# Editing a minibinder against nitrogen regulation protein NR

This site on nitrogen regulation protein NR from Fulvivirga mixes oily side chains with charged and polar ones. A binder has to cover the oily groups while leaving the others a partner or access to water. All structures and binding effects here are computed rather than measured.

Target sequence, possibly a single domain: MNLLNNIKIVIAEDDQFYAESLKKHIKNNLVNGDSNLSFDIRHYSSAKECLNNIEKGTDIMLLDYYLEDSSGQMPYSGTELLKIINSFCEDCKVIIISGQKDQDIAIQLFQIGIYEYIVKDEDTMVRLSATLRRAIRDKILDHYI

Starting binder, 63 residues: MTEKERRKDREFEELKKELSIIIDVLGGAVKAAKDGEEYERLRARFSAALMAVAAMATEVRRQ

Co-folded model of the target and the binder:
């Protein structure tokens, strides 16, 4: 009778204010639904922090593709970070959120195995909510099949 | 939990420790590079080390 009712979401985003807006949006739009799901939301502000804390049990990851390459922290590319995440975490639904619209990069990332690619714009939160609902539903179905 | 699954968990933890060392040592060296030529050389070594760990983790996961 142990149902999957706790979803672990990781946010990897160096902009603290944007990360807080993502958390608020998730809580307001997923927690307030008809679902009895609870969410464990963790935020890492750097690629180093994210890589040091990789857990195989992470269900969904929201990943800023350009994490730390513009801040001068660590010389990770988003592709390198994604490949490491996928090597440790088998069933993580990775959603890329990017300030740049680059079709060739998006195609490349889907070939690596991301779940979705979302461009940062005024509609990002609406698309994110729809994507998260779908990803959560898929995680639940995968758990019981 | 099977012995196979316990061995995989131990191997993943060992790889995470190696990843942490690579980040601290090679990542630190990249960050401290004195010019663009040294930066590019150290960056390439850093990337290669990261990808080697990722490849080993993938092999463990697939066992």
């Amino acid at each position: 009778m142990n149902l999957l009712n706790n979803i672990k979401i990781v946010i990897a985003e160096d902009d603290q204010f944007y990360a807080e807006s993502l958390k608020k949006h998730i809580k307001n739009n997923l927690v307030n639904g008809d679902s009895n799901l609870s969410f464990d939301i963790r935020h890492y502000s750097s690629a180093k922090e994210c890589l040091n804390n990789i857990e195989k049990g992470t269900d969904i990851m929201l990943l800023d593709y350009y994490l730390e390459d513009s801040s001068g922290q660590m010389p990770y590319s988003g592709t390198e970070l994604l490949k490491i995440i996928n090597s440790f975490c088998e069933d993580c639904k990775v959603i890329i959120i990017s300030g740049q619209k680059d079709q060739d990069i998006a195609i490349q990332l889907f070939q690596i195995g991301i779940y979705e690619y979302i461009v940062k714009d005024e509609d990002t939160m609406v698309r994110l909510s729809a994507t998260l609902r779908r990803a959560i539903r898929d995680k639940i179905l995968d758990h019981y099949i | 939990m099977t012995e196979k699954e316990r061995r995989k968990d131990r191997e993943f933890e060992e790889l995470k420790k190696e990843l942490s060392i690579i980040i601290d040592v090679l990542g630190g060296a990249v960050k401290a590079a004195k010019d663009g030529e040294e930066y590019e050389r150290l960056r390439a070594r850093f990337s290669a080390a990261l990808m080697a760990v990722a490849a080993m983790a993938t092999e463990v996961r697939r066992q």

The binder presents two helices to the target. Each candidate makes two edits to the current lead, which is initially the starting design.

## K31L and T58A

Problem: Where does K31L with T58A stand against the current lead in predicted binding?

Solution: Ahead, so both edits carry forward. On the first helix, binder K31 only grazes target Q73, whereas leucine packs against Q73 and P75, plausibly because a branched hydrocarbon suits the proline ring. Position 58 still brushes target S87, and the backbone of binder A54 gains a hydrogen bond to that serine. Neither edit can take sole credit.

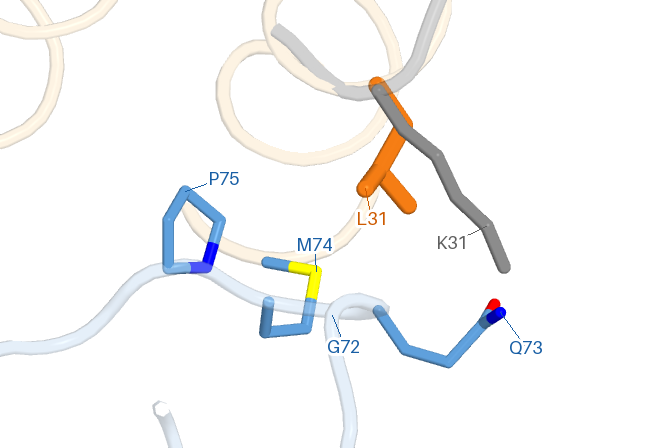
K31L near target Q73 and P75, with the old side chain gray, the new one orange and target residues blue. These views use one predicted model apiece and draw its polar contacts as dashes; the text goes by what most predictions agree on, which may be fewer bonds.

## L31A and A54G

Problem: How do L31A and A54G affect the computed favourability of binding?

Solution: It drops sharply, and the lead stays. No reliable bound arrangement emerges. Alanine shortens the binder's reach toward target Q73 and P75, while glycine removes the second-helix methyl that rests on target I84. Glycine may also loosen the helix where it hydrogen-bonds to target S87.

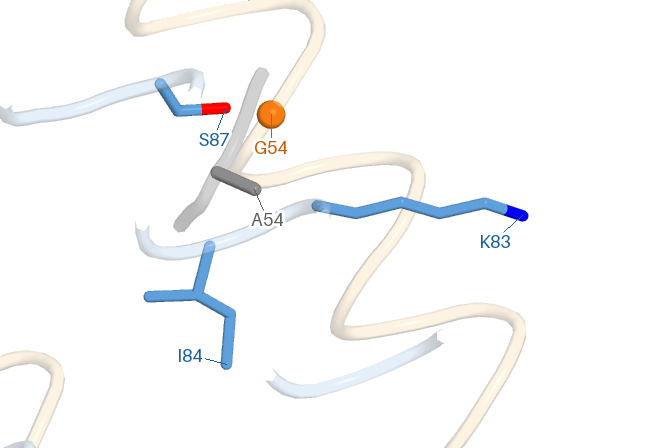
A54G beside target K83, I84 and S87.

## R43M and A54N

Problem: True or false: R43M with A54N is predicted to outperform the current lead.

Solution: False, it falls far short, with no dependable placement. On the second helix, binder R43 forms a salt bridge with target E80 and a hydrogen bond to the P75 backbone. Methionine can supply neither. Asparagine also puts a larger, polar group where alanine meets target I84, probably a poor fit.

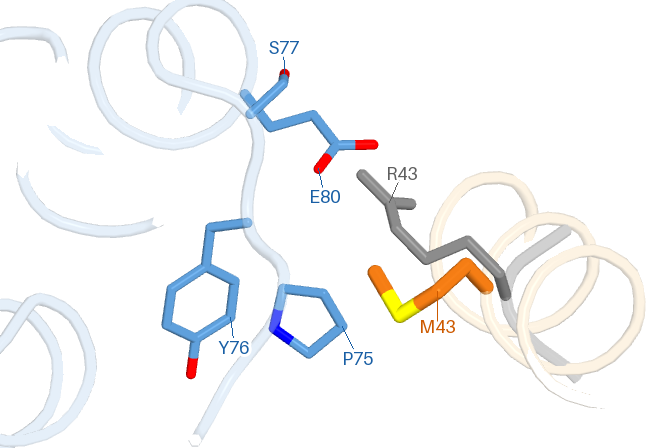
R43M overlaid on the earlier pose, near target P75 and E80.

## F46L and R61G

Problem: Do F46L and R61G push predicted affinity up or down?

Solution: Far down, and the binding position becomes uncertain. On the second helix, binder F46 lies against target Y76, while R61 touches target E90 and hydrogen-bonds to the S87 backbone. Losing both the aromatic face and the long arginine probably weakens two separate parts of the interface.

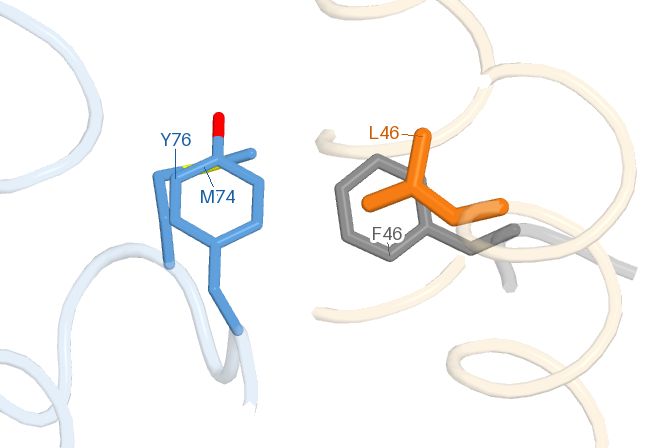
F46L overlaid on the earlier pose, near target M74 and Y76.

## F12P and L19F

Problem: Where do F12P and L19F place the binder relative to the current lead?

Solution: Far behind in predicted binding, without a trustworthy complex. Binder F12 covers target K56 and F88, and L19 meets target I84. Proline removes that ring and lacks the backbone NH a helix needs, so it may distort the first helix. Phenylalanine at 19 may also be too bulky.

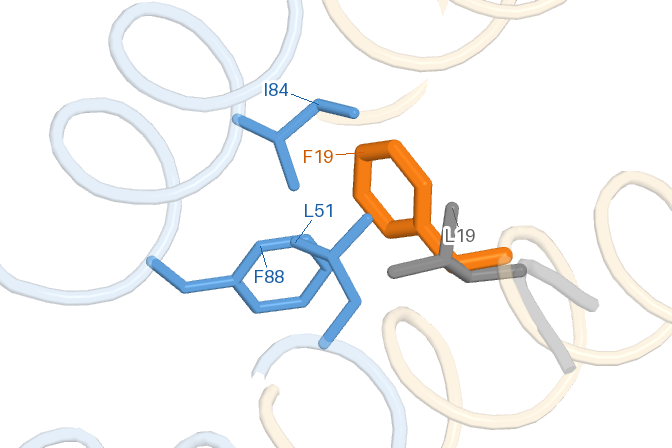
L19F overlaid on the earlier pose, near target L51, I84 and F88.

## F12W and A32S

Problem: What happens to the computed favourability of binding with F12W and A32S?

Solution: It rises, and this candidate becomes the current lead. Tryptophan keeps phenylalanine's contacts with target K56 and F88, adds I54 and E55, and hydrogen-bonds to the F88 backbone. Its broader ring and NH donor likely explain the gain, although the edit is not tested alone. Binder position 32 makes no lasting contact either way, and binder R61 loses its hydrogen bond to target S87.

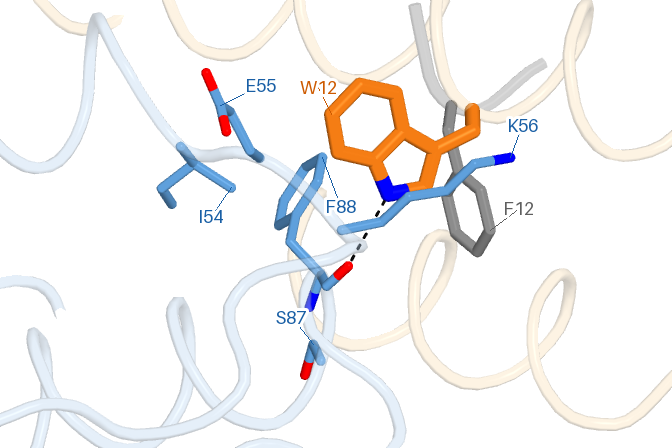
F12W beside target I54, E55, K56 and F88.

## L31Q and V53I

Problem: True or false: L31Q with V53I is expected to bind better than the current lead.

Solution: False, it underperforms and is set aside. Binder L31 packs against target Q73 and M74 in this lead, but glutamine only skims Q73 and P75. On the second helix, isoleucine keeps valine's contact with target F88. The lost hydrophobic packing at 31 is the likelier cause.

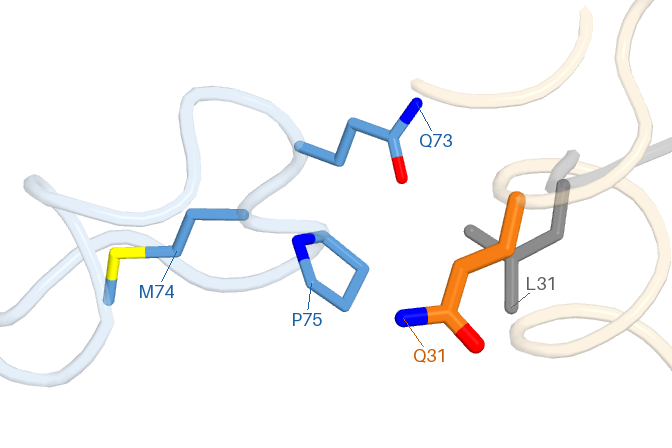
L31Q near target Q73, M74 and P75.

## K16Y and A54S

Problem: Which way do K16Y and A54S move predicted affinity?

Solution: Steeply down, with no credible docking. On the first helix, binder K16 donates a hydrogen bond to the backbone of target I54, which a stiff tyrosine may be unable to reproduce. Serine at 54 is small, but it brings a hydroxyl toward oily target I84, where shedding water could be costly.

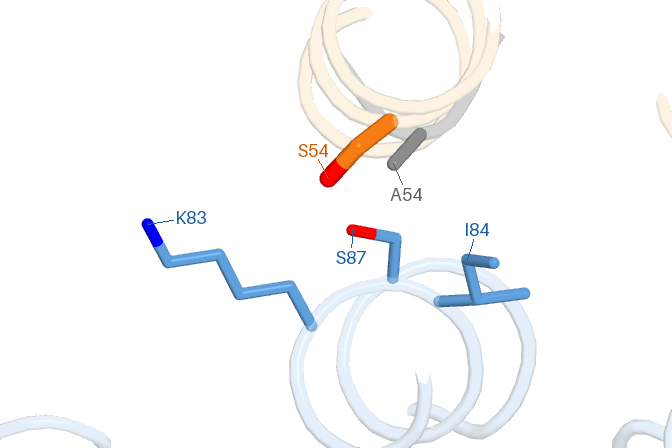
A54S overlaid on the earlier pose, near target I84 and S87.

## L15Y and F46Y

Problem: Where does L15Y with F46Y stand against the current lead in modelled binding?

Solution: Far behind, and its placement is unresolved. Binder L15 rests on target F88, and binder F46 on target Y76. Each edit adds a hydroxyl to a nonpolar contact, and L15Y adds considerable bulk too. Crowding or an unpartnered hydroxyl could be responsible.

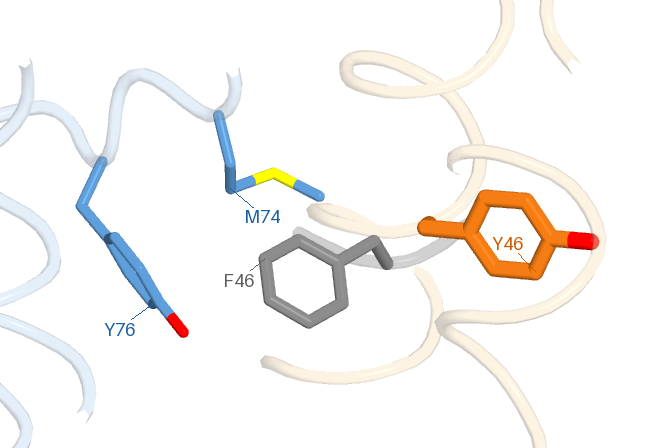
F46Y overlaid on the earlier pose, near target M74 and Y76.

## L19Q and D24N

Problem: How does the computed favourability of binding respond to L19Q and D24N?

Solution: It falls heavily. Glutamine at 19 keeps leucine's contact with target F88 and hydrogen-bonds to the L51 backbone, but loses I84. Binder D24, only just touching target K48 here, becomes an asparagine bonded to target N52. Binder K16 also gains contacts with target L51, N52 and F88. These additions apparently cannot repay the loss of oily packing, negative charge or both.

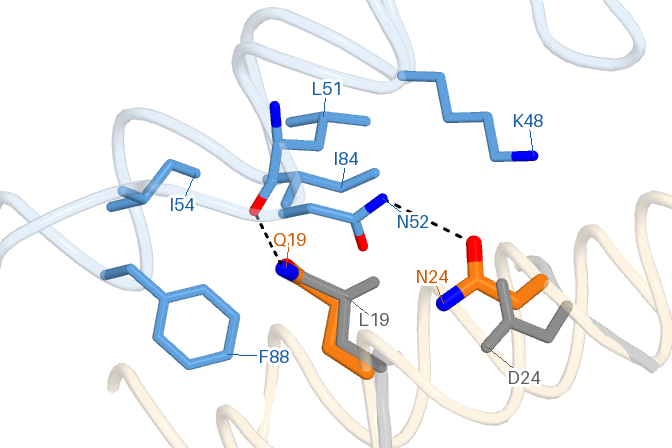
L19Q and D24N among target K48, L51, N52, I84 and F88.

## V30M and Y39I

Problem: True or false: V30M with Y39I beats the current lead in predicted binding.

Solution: False, it does much worse. On the first helix, methionine reaches target P75, where valine has no consistent contact in this lead. On the second, isoleucine gives up tyrosine's light touch on P75. Binder K16 also picks up target N53. These small shifts do not explain so large a loss.

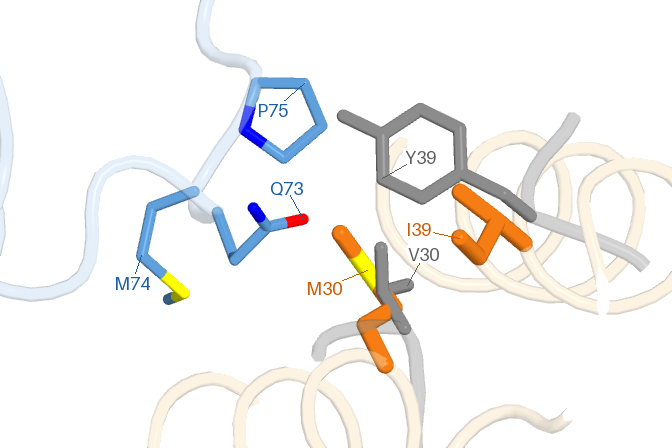
V30M and Y39I near target Q73, M74 and P75.

## L19N and Y39A

Problem: Do L19N and Y39A raise or lower the expected affinity?

Solution: They lower it greatly, leaving no convincing complex. Binder L19 spans target I84 and F88, and a short, polar asparagine probably covers them poorly, much as glutamine loses I84. Alanine also removes the binder Y39 ring that brushes target P75, so the two effects cannot be separated.

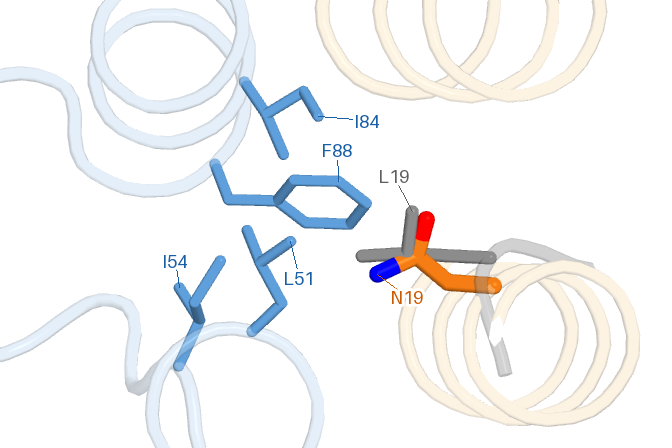
L19N near target L51, I84 and F88.

## M1S and K34T

Problem: Where does M1S with K34T stand relative to the current lead?

Solution: Ahead in predicted binding, and both edits are kept. Binder position 1 is at the chain's start, and 34 is in the loop between the helices. Neither holds a contact with the target before or after, so the contacts leave this gain unexplained.

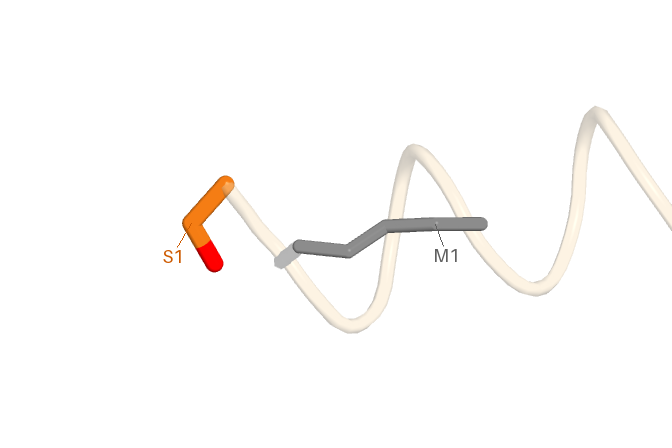
M1S, with the old binder overlaid on the new pose and no target residue close enough to draw.

## W12D and G27W

Problem: What do W12D and G27W do to the computed favourability of binding?

Solution: It plunges, and no clear binding position remains. Aspartate removes the binder ring that covers target I54, E55, K56 and F88, along with its hydrogen bond donor. Further along the first helix, binder G27 sits just within reach of target P75, where there may be no room for tryptophan.

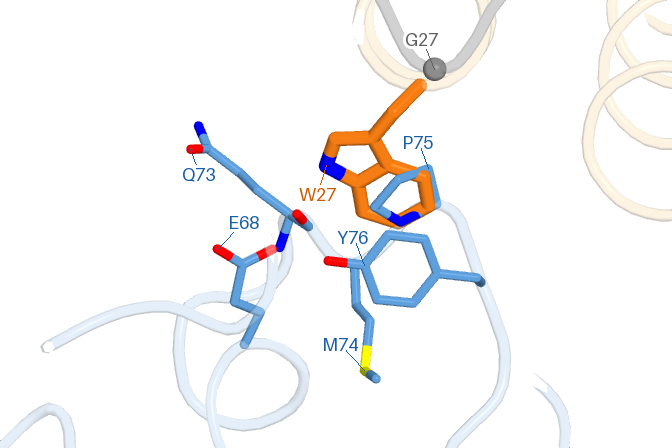
G27W overlaid on the earlier pose, near target Q73, P75 and Y76.

## W12F and D24N

Problem: True or false: W12F with D24N is predicted to bind better than the current lead.

Solution: False, it trails badly and has no reliable placement. Phenylalanine cannot make tryptophan's hydrogen bond to the target F88 backbone, and asparagine cannot form the salt bridge that binder D24 makes with target K48 in this lead. Earlier leads dock with F12, which casts suspicion on D24N or the combination.

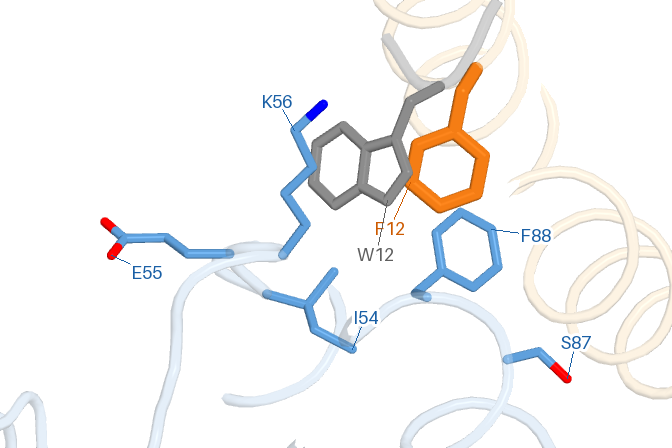
W12F overlaid on the earlier pose, near target I54, K56 and F88.

## M51Y and R61A

Problem: In which direction do M51Y and R61A shift predicted affinity?

Solution: Strongly down, with the complex left in doubt. On the second helix, flexible M51 lies along target E80 and K83, where a rigid tyrosine may fit badly. Alanine at 61 is probably too short to keep arginine's contact with target E90.

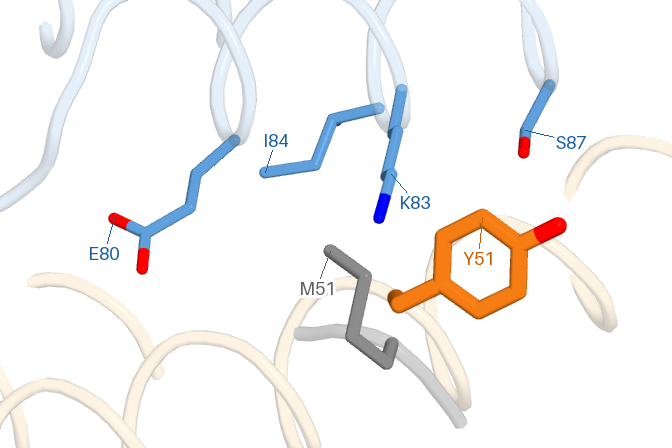
M51Y near target E80, K83 and I84.

## L15R and R43L

Problem: Where does L15R with R43L stand against the current lead in expected binding?

Solution: Far behind, without a dependable bound structure. Arginine puts a charge where binder L15 packs on target F88. Leucine at 43, like methionine, cannot pair with target E80 or hydrogen-bond to the P75 backbone. Each spot seems to receive the chemistry that suits the other.

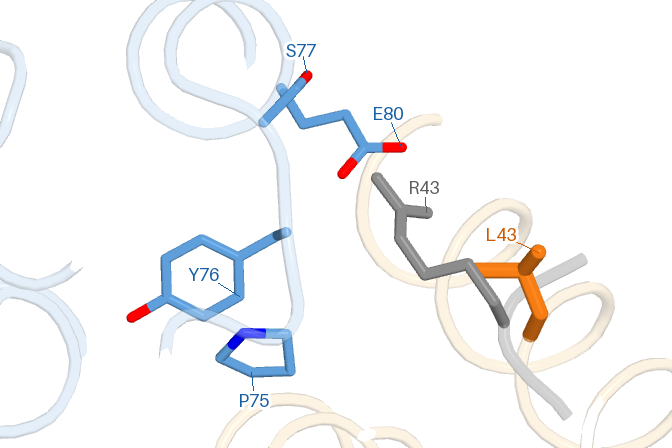
R43L overlaid on the earlier pose, near target P75 and E80.

## K16I and L50I

Problem: How is the computed favourability of binding affected by K16I and L50I?

Solution: It drops severely, and no secure placement emerges. Isoleucine at 16 cannot make lysine's hydrogen bond to the target I54 backbone. On the second helix, binder L50 packs between target Y76 and I84. Isoleucine is equally oily but branches nearer the backbone, which may spoil that fit.

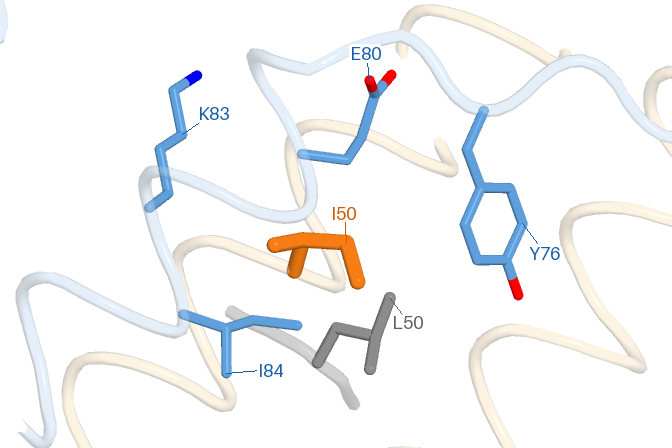
L50I near target Y76 and I84.

## What this target wants

The best design carries M1S, F12W, K31L, A32S, K34T and T58A. It is predicted to bind far better than the start, with a confidently modelled interface.

Final sequence: STEKERRKDREWEELKKELSIIIDVLGGAVLSATDGEEYERLRARFSAALMAVAAMAAEVRRQ

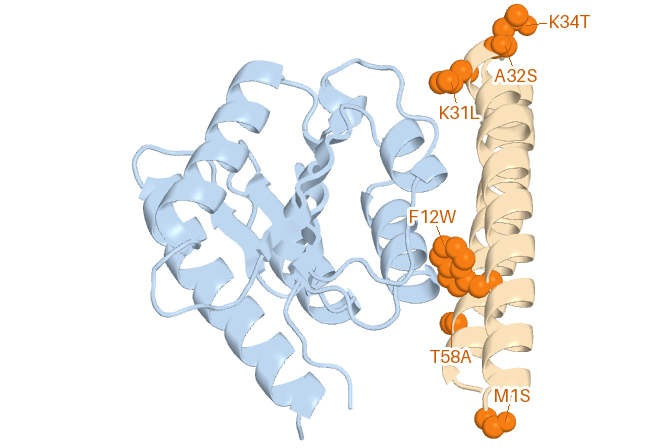
The final complex, with the target pale blue, the binder pale orange and side chains that differ from the start as orange spheres.

The predictions favor a hydrophobic centre, with binder L15, L19, L50, V53, A54 and A57 covering target I84 and F88, and binder F46 against target Y76. They favor tryptophan at 12, for its broad ring and hydrogen bond to the target F88 backbone, and leucine at 31 beside target Q73 and P75. Binder M51 adds flexible packing along target E80 and K83.

Around this centre, they favor keeping polar partners matched: binder R43 with target E80 and the P75 backbone, binder K16 with the target I54 backbone, and binder D24 with target K48. Binder D9, S20 and S47 also pair with target K56, N52 and E80, respectively, though no candidate tests them.

The predictions disfavor polar replacements at binder positions 15, 19, 31 and 54, proline or glycine in the contacting helices, bulk at 27, and loss of the charges at 16, 24, 43 and 61. Because edits always come in pairs, each single-position preference remains an inference.